The target was ribosomal RNA large subunit methyltransferase E from the Parcubacteria group, possibly a single domain of it: MSYIMHDHYFKKAKDEGYRARSAYKLKMIQEKLHLVHAKDRILDLGAAPGSWMQVVLEYIGPQGSVVGIDLETIEPLHDPRAEVMIGDVCDATIQDMIVSCGPYQVVVSDMAPKTTGSKITDQARSLALVEQVFHLADRCLNKNGSVCAKIFEGQDVQAFVKSISHSYAKVALFKPKASRGESFETYIIAQKKKL

The starting binder was an 80-residue miniprotein: MAGLFIRRGKLSAKKGDPEQDRMLRELQKEVLRLIRETKDRKELERRIKRVIRRLKKKYPGVPISDKVNFHGKVVVIRLL

Structure prediction before any mutation:
Amino acid sequence: MSYIMHDHYFKKAKDEGYRARSAYKLKMIQEKLHLVHAKDRILDLGAAPGSWMQVVLEYIGPQGSVVGIDLETIEPLHDPRAEVMIGDVCDATIQDMIVSCGPYQVVVSDMAPKTTGSKITDQARSLALVEQVFHLADRCLNKNGSVCAKIFEGQDVQAFVKSISHSYAKVALFKPKASRGESFETYIIAQKKKL
Amino acid sequence: MAGLFIRRGKLSAKKGDPEQDRMLRELQKEVLRLIRETKDRKELERRIKRVIRRLKKKYPGVPISDKVNFHGKVVVIRLL
């Protein structure tokens, strides 16, 4: 059952010109929650190969912009609204550059660690990445802005959700149908940053 | 150097130039290699400028700045 769903989105991505099936994860989040609006400036963390940038460009209109960053090169987009940074999101110098290019209305992140076969290790690494995403958002996300970040399900996720709930009007978890059913990935969605 | 930022100017707003994509792929690859290999900032700047001059000759229709800027430890290159 799940490999049929993966084949469907892989084929659909190819047919519709998306660089990866992960595009449909963000499309489903956008259809449900409407995080991205016209004129928004979007930060895409872990952007390579650029499939989430492709999705963002469909919603931000001619006055919007997106900055994508990854350790890996990002295939050029045919769009002047898209800018690319190659570097380590966890590096302080890279973070300073990201902040100087802000502020942003939405921060999206599909970053995840390579899985090791150890669920506890993978969950801890995933949470550490998400903590970095939210620390960066504290510096560069506008008031009323939103964060959408991939996180691996685990016992510490609810404590993390609680720890950031004082900073956002709404924090929830969402698992899009495009995610593999047996995957423990989900998305933490924090909306309407208070400060 | 910790990374590379490719910025877009108003002149680079024109879409649909596959030569620009080819040039940008080479630029990213070459500059990232030079960032890893070169420790001295002045030597890195010289080497990046040589890459840009070569790419301008190879892709003469693609407007790219001759200037190489640094913001902290991030190399900044601008499409015109």

The site centred on the target's strand from A82 to I86, with which the binder's first strand paired through the backbones of L4 and I6. On one side lay a target loop running from T73 to P80, met by the binder's first helix. On the other lay a target helix bearing T93, I94, D96, M97 and C101. All structures and binding outcomes here were computed, and none was tested by experiment.

## Mutant 1: F5→K, L24→A, L32→V

Predicted affinity decreased sharply relative to the starting design. No reliable pose emerged, so the new contacts were unknown. On the binder's first strand, F5 had rested against the target's V67, E83, V84, M85, M97 and C101, while helix residues L24 and L32 had touched target P76 and I86. A charged lysine plausibly suited the largely nonpolar pocket poorly, though both leucines were shortened too.

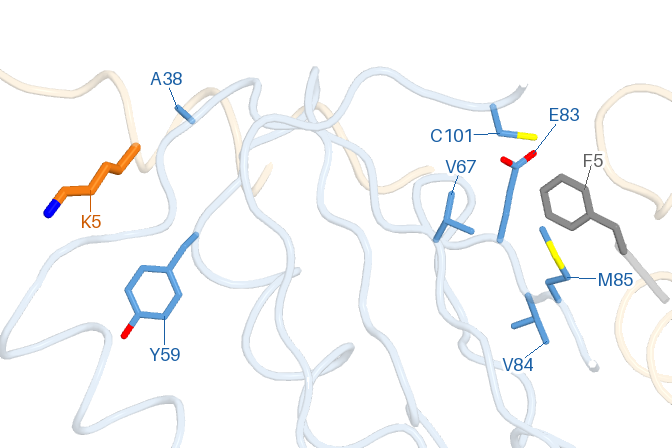
F5→K laid onto the earlier design's pose near target V67, M85 and C101, with the old side chain gray, the new one orange and target residues blue. Each close-up shows one of several predicted models, with close polar atoms joined by dashes; the discussion ignores those that don't recur across predictions.

## Mutant 2: F5→Y, L32→A, V74→I

This mutant also showed a large decrease in predicted affinity. The binder's Y5 hydrogen-bonded to target E83 but left V67, and A32 no longer reached target I86. On the binder's third strand, I74 added target T93 and I94 to valine's contact with M97. Lost packing or crowding by isoleucine could have been responsible.

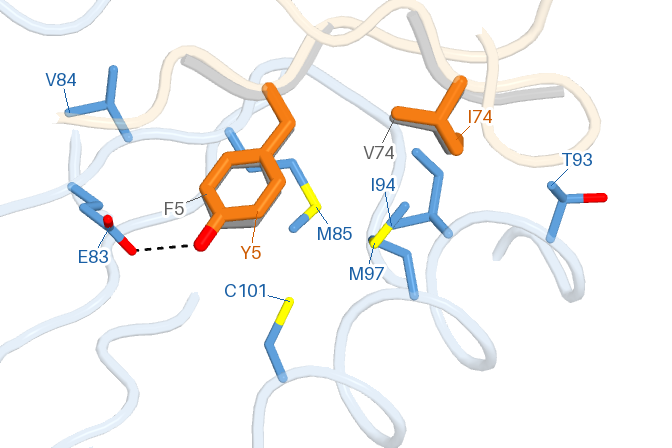
F5→Y and V74→I with target E83, M85, T93, I94 and M97.

## Mutant 3: R7→L, D21→H

Predicted affinity fell steeply. The binder's R7, on the first strand, had formed a salt bridge with target E83, which leucine hardly reached. In the binder's first helix, H21 kept aspartate's hydrogen bond to target H78 and added one to E75, but left P76. Binder R8 also lost its hydrogen bonds to target A82 and E83, suggesting a disturbed end of the strand pairing.

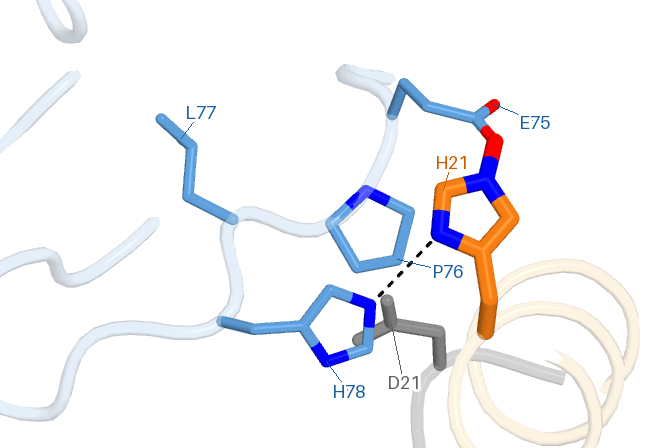
D21→H beside target E75, P76 and H78.

## Mutant 4: R7→S, L24→Y, V76→L

The result was a much lower predicted affinity. The binder's S7 was too short to hold target E83. Its Y24 lay on target P76 as leucine had, and its L76, on the third strand, packed against target M97, which valine had only grazed. Meanwhile binder F5 lost target V67, and R8 lost P80 and its backbone bond to E83. The larger side chains may have displaced the first strand.

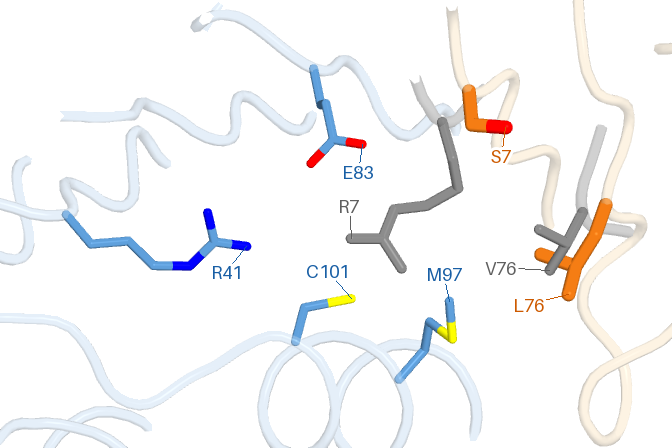
R7→S and V76→L with target R41, E83, M97 and C101.

## Mutant 5: I6→F, G16→L, H71→G

Predicted affinity dropped a long way, and the complex could not be modelled with confidence. The binder's I6 had paired with the backbone of target V84, its loop residue G16 had skimmed H78, and H71 on its second strand had touched M97. Extra bulk in the paired strand, a stiffer loop or the missing histidine ring could each have mattered.

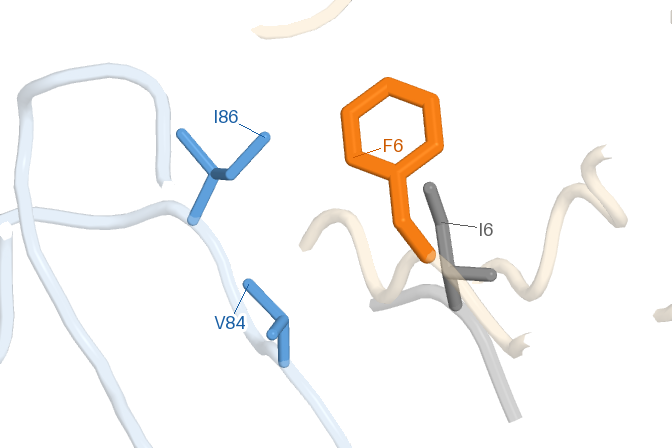
I6→F near target V84 and I86.

## Mutant 6: G16→P, D21→E, L32→A

Predicted affinity decreased. The binder's P16 settled against target H78, but the longer E21 lost aspartate's hydrogen bond to H78 and its contact with P76. Binder R25 stopped packing on target E75 and P76, and A32 again fell short of I86. The helix seemed to sit less snugly on the target.

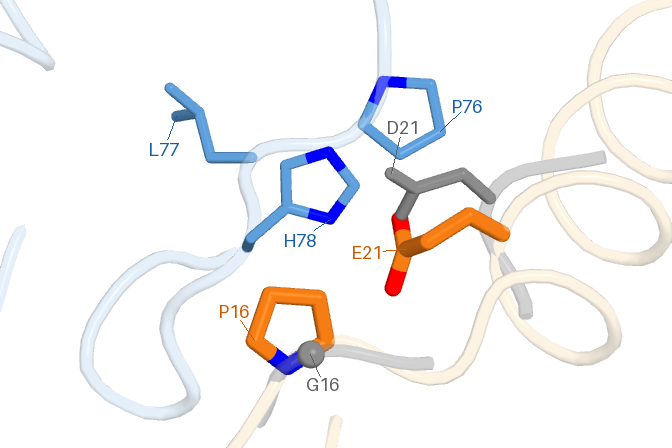
D21→E and G16→P beside target P76, L77 and H78.

## Mutant 7: D21→A, L32→V

Predicted affinity increased, and this mutant became the best design so far. The binder's A21 gave up the hydrogen bond to target H78 and only brushed H78 and P76. Its V32 kept the contact with target I86 that alanine had lost. With no contact gained, the improvement had no obvious source. Alanine favors helices and removed a negative charge near target E75, but its effect was not separated from valine's.

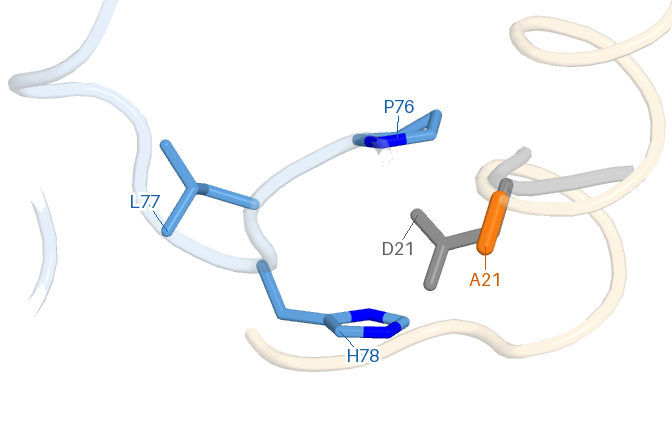
D21→A beside target P76, L77 and H78.

## Mutant 8: H71→F, G72→K, K73→R

These replacements increased predicted affinity further, and all were carried forward in the new best design so far. The binder's H71 had touched only target M97, whereas F71 spread across D96, M97 and S100. In the adjoining binder loop, K72 formed a salt bridge with target D96, where glycine had made no lasting contact. Binder R73 kept lysine's packing on target T93, hydrogen-bonded to it and formed a salt bridge with D91.

A nonpolar ring beside methionine and positive charges beside aspartates both made chemical sense, although their shares of the gain were unknown. Farther away, binder K15 reached target D79, and G16 made a backbone hydrogen bond with H78.

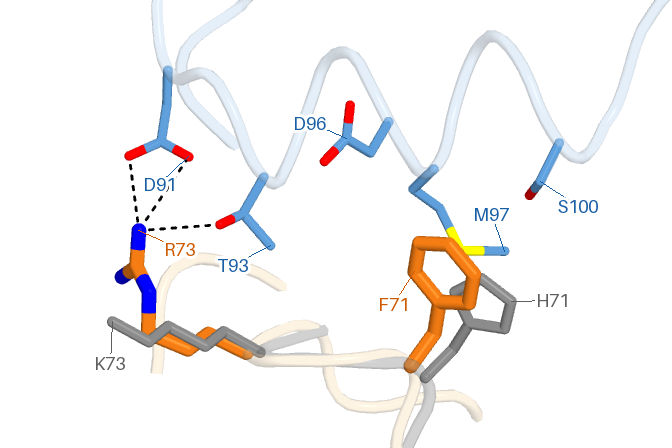
H71→F and K73→R with target D91, T93, D96, M97 and S100.

## Mutant 9: F5→Y, R8→N

Predicted affinity held steady, so neither replacement was kept. The binder's Y5 gained a hydrogen bond to target E83 but lost V67 and V84, and neighboring R7 lost its salt bridge to E83. That bridge therefore looked dispensable here. Binder N8 hydrogen-bonded to the backbone of target P80 and A82, where arginine had bonded to D79, and kept its own backbone bond to E83.

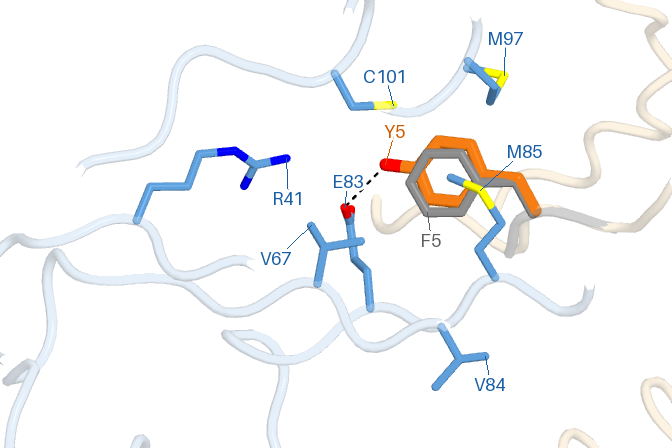
F5→Y among target V67, E83, V84, M85, M97 and C101.

## Mutant 10: R8→N, R41→K, E45→D

There was no appreciable change in predicted affinity. The binder's N8 again exchanged target D79 for P80 and A82 as backbone partners, apparently an even trade. Binder positions 41 and 45, on the second helix, kept their charges and made no regular contact with the target before or after.

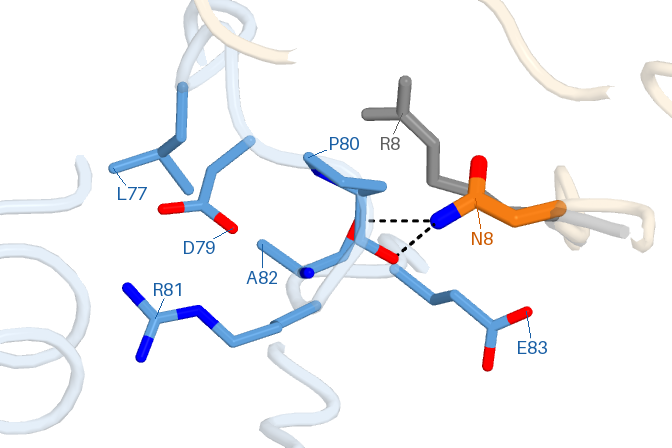
R8→N beside target D79, P80, A82 and E83.

## Mutant 11: R8→N, I77→V

Predicted affinity stayed about level. The binder's N8 made the same exchange and still packed on target P80 and E83, suggesting that arginine's length and charge were unnecessary. Binder position 77, on the third strand, stayed clear of the target with either side chain.

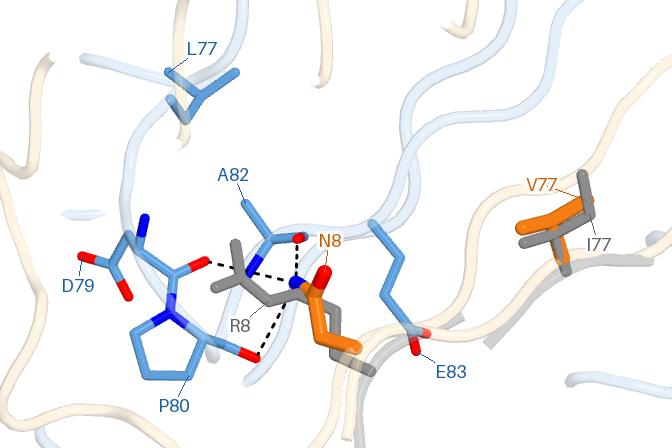
R8→N and I77→V, with target D79, P80, A82 and E83.

## Mutant 12: F5→Y, R8→N, R41→K

This combination left predicted affinity essentially unchanged. The contacts followed those of mutant 9: the binder's Y5 bonded to target E83, R7 lost its salt bridge and N8 held the target backbone. Binder K41 remained outside the interface.

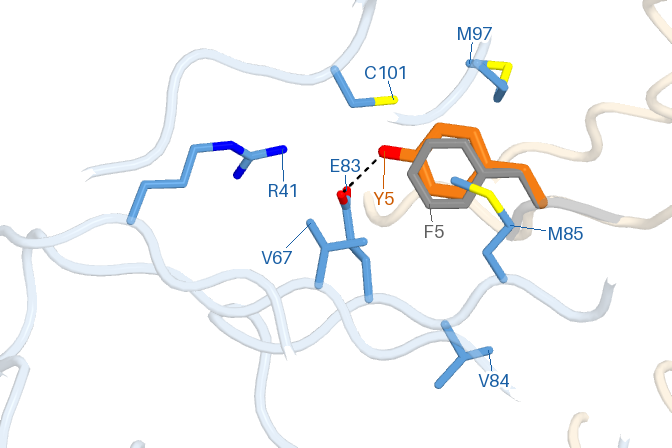
F5→Y with target R41, V67, E83, M85 and M97.

## Mutant 13: R8→N, Q28→E, V76→W

Predicted affinity decreased drastically, and no dependable pose was found. Since N8 had been tolerated, suspicion fell on the other replacements. The binder's Q28, in the first helix, had packed on target T73 and I86 and hydrogen-bonded to the backbone of I74. Glutamate lacks the amide hydrogen-bond donor and adds a charge. Tryptophan at binder position 76 may also have been too bulky beside target M97.

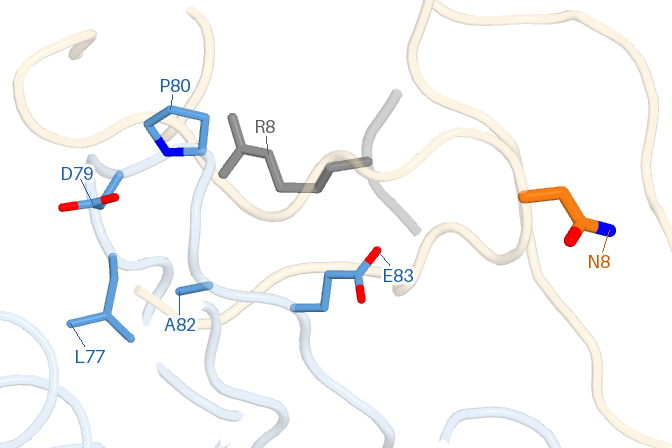
R8→N laid onto the earlier design's pose near target D79, P80, A82 and E83.

## Mutant 14: F5→Y, F70→W

A decrease in predicted affinity followed. The binder's Y5 made the same trade as in mutants 9 and 12, which pointed toward W70 on the second strand. Yet neither ring at position 70 steadily touched the target, and binder L4 and R36 even gained contacts with target I86 and L71. The contacts did not explain the loss, though tryptophan may have strained the binder's fold.

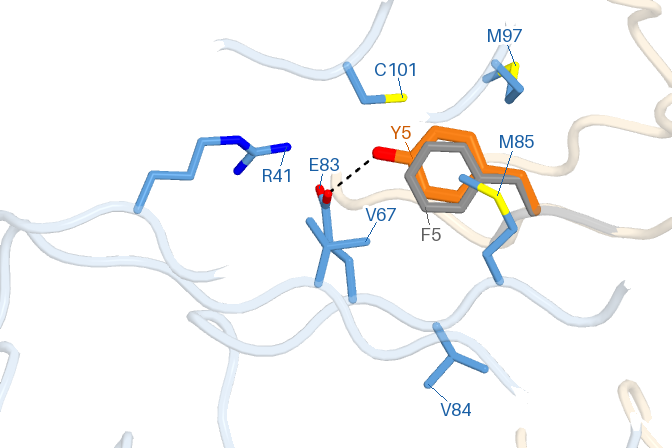
F5→Y near target V67, E83, M85 and C101.

## Mutant 15: A21→K, L24→A, R73→Y

Predicted affinity was far lower. Where alanine had simply touched target H78, the binder's K21 also reached P76 and formed a salt bridge with E75, but approached the positively charged target R19. Binder A24 still touched P76. Binder Y73 kept the packing on target T93 while losing arginine's hydrogen bond to it and the salt bridge to D91. Those losses and the repulsion may have outweighed the new bridge.

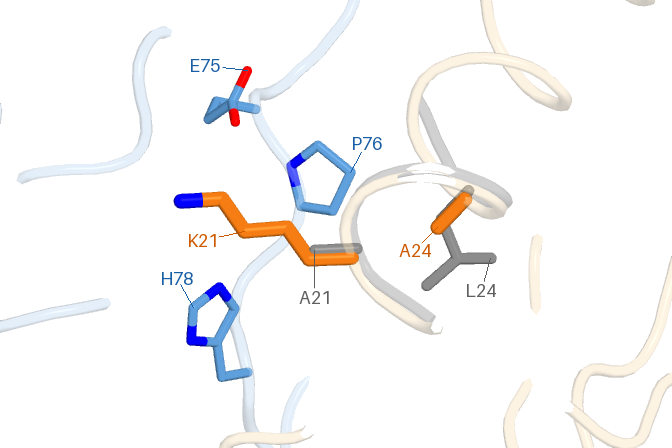
A21→K and L24→A beside target E75, P76 and H78.

## Mutant 16: F5→Y, N69→D

Little change was seen in predicted affinity. The binder's Y5 once more gained its bond to target E83 and lost V67 and V84, while R7 lost its salt bridge and R8 its bond to D79. Binder position 69, on the second strand, had no steady target partner as either residue. Tyrosine looked acceptable without offering an advantage.

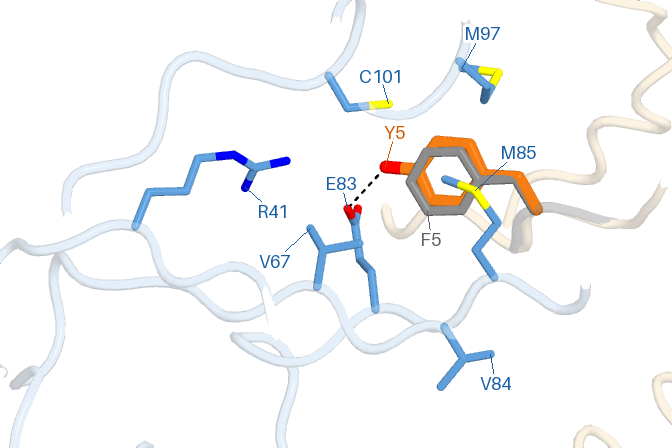
F5→Y with target V67, E83, V84, M85 and M97.

## Mutant 17: A2→L, Q28→T, F71→H

Predicted affinity decreased greatly. Near the binder's N-terminus, L2 added target T93 to alanine's contact with I94, while binder R73 lost both T93 and D91, perhaps crowded out by the leucine. The shorter T28 kept target T73 but lost I86 and the hydrogen bond to I74. Binder H71 touched only target M97, giving up D96 and S100. Both flanks of the interface thus lost contacts together.

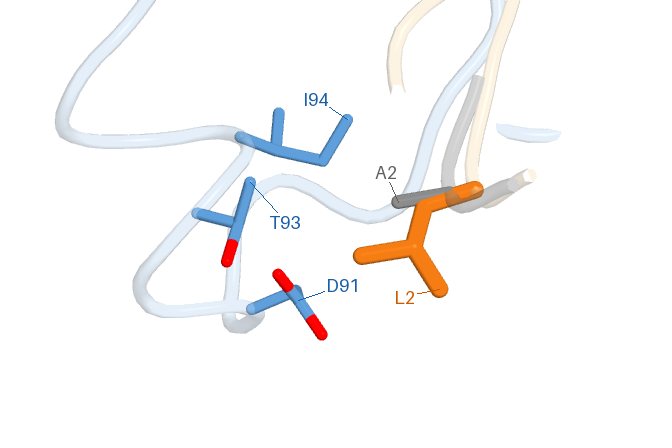
A2→L beside target D91, T93 and I94.

## Mutant 18: Q28→Y, K72→E

The mutant lost much of its predicted affinity. The binder's Y28 kept target T73 and I86 and added P76, but lacked glutamine's hydrogen bond to the I74 backbone. Binder E72 packed on target T93 and D96, placing a negative charge beside D96 where lysine had formed a salt bridge. Either the repulsion or the missing hydrogen bond could have driven the decrease.

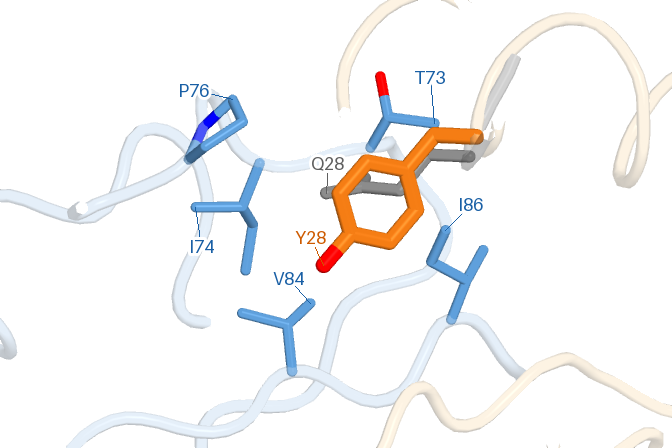
Q28→Y with target T73, I74, P76 and I86.

## What the predictions favored

The best design overall was mutant 8, which carried D21→A, L32→V, H71→F, G72→K and K73→R. It had a confidently modelled interface and a higher predicted affinity than the start.

Its sequence was: MAGLFIRRGKLSAKKGDPEQARMLRELQKEVVRLIRETKDRKELERRIKRVIRRLKKKYPGVPISDKVNFFKRVVVIRLL

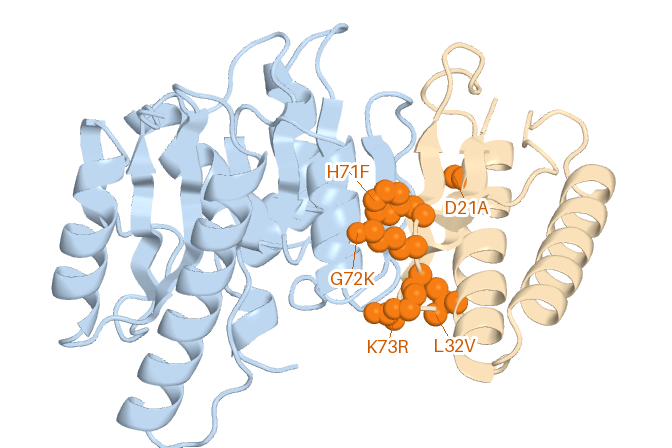
The whole final complex, with the target pale blue, the binder pale orange and side chains that differ from the start as orange spheres.

The predictions favored a paired strand at the centre, with binder L4 and I6 bonded to the backbones of target I86 and V84. An aromatic ring at binder position 5, phenylalanine or tyrosine, suited the pocket around target M85, M97 and C101. Position 8 accepted arginine or asparagine, and the salt bridge from R7 could be lost, although both mutants that replaced R7 fared badly.

Against the target helix, the favored arrangement was phenylalanine at binder position 71 over M97, with positive side chains at 72 and 73 facing D96 and D91. Along the binder's own helix, it was a small alanine at 21, leucine at 24 on target P76, glutamine at 28 bonded to the backbone of target I74, and a nonpolar residue at 32 long enough to reach I86.

Because replacements came in groups, the warnings applied to combinations. The predictions disfavored mutants with a charge at binder position 5, a negative charge facing target D96, a substitute for Q28, alanine at 32, or larger side chains at 2, 6, 21, 70, 74 or 76. Several of these added contacts while predicted affinity decreased, so extra bulk was best avoided wherever it might displace existing hydrogen bonds or packing.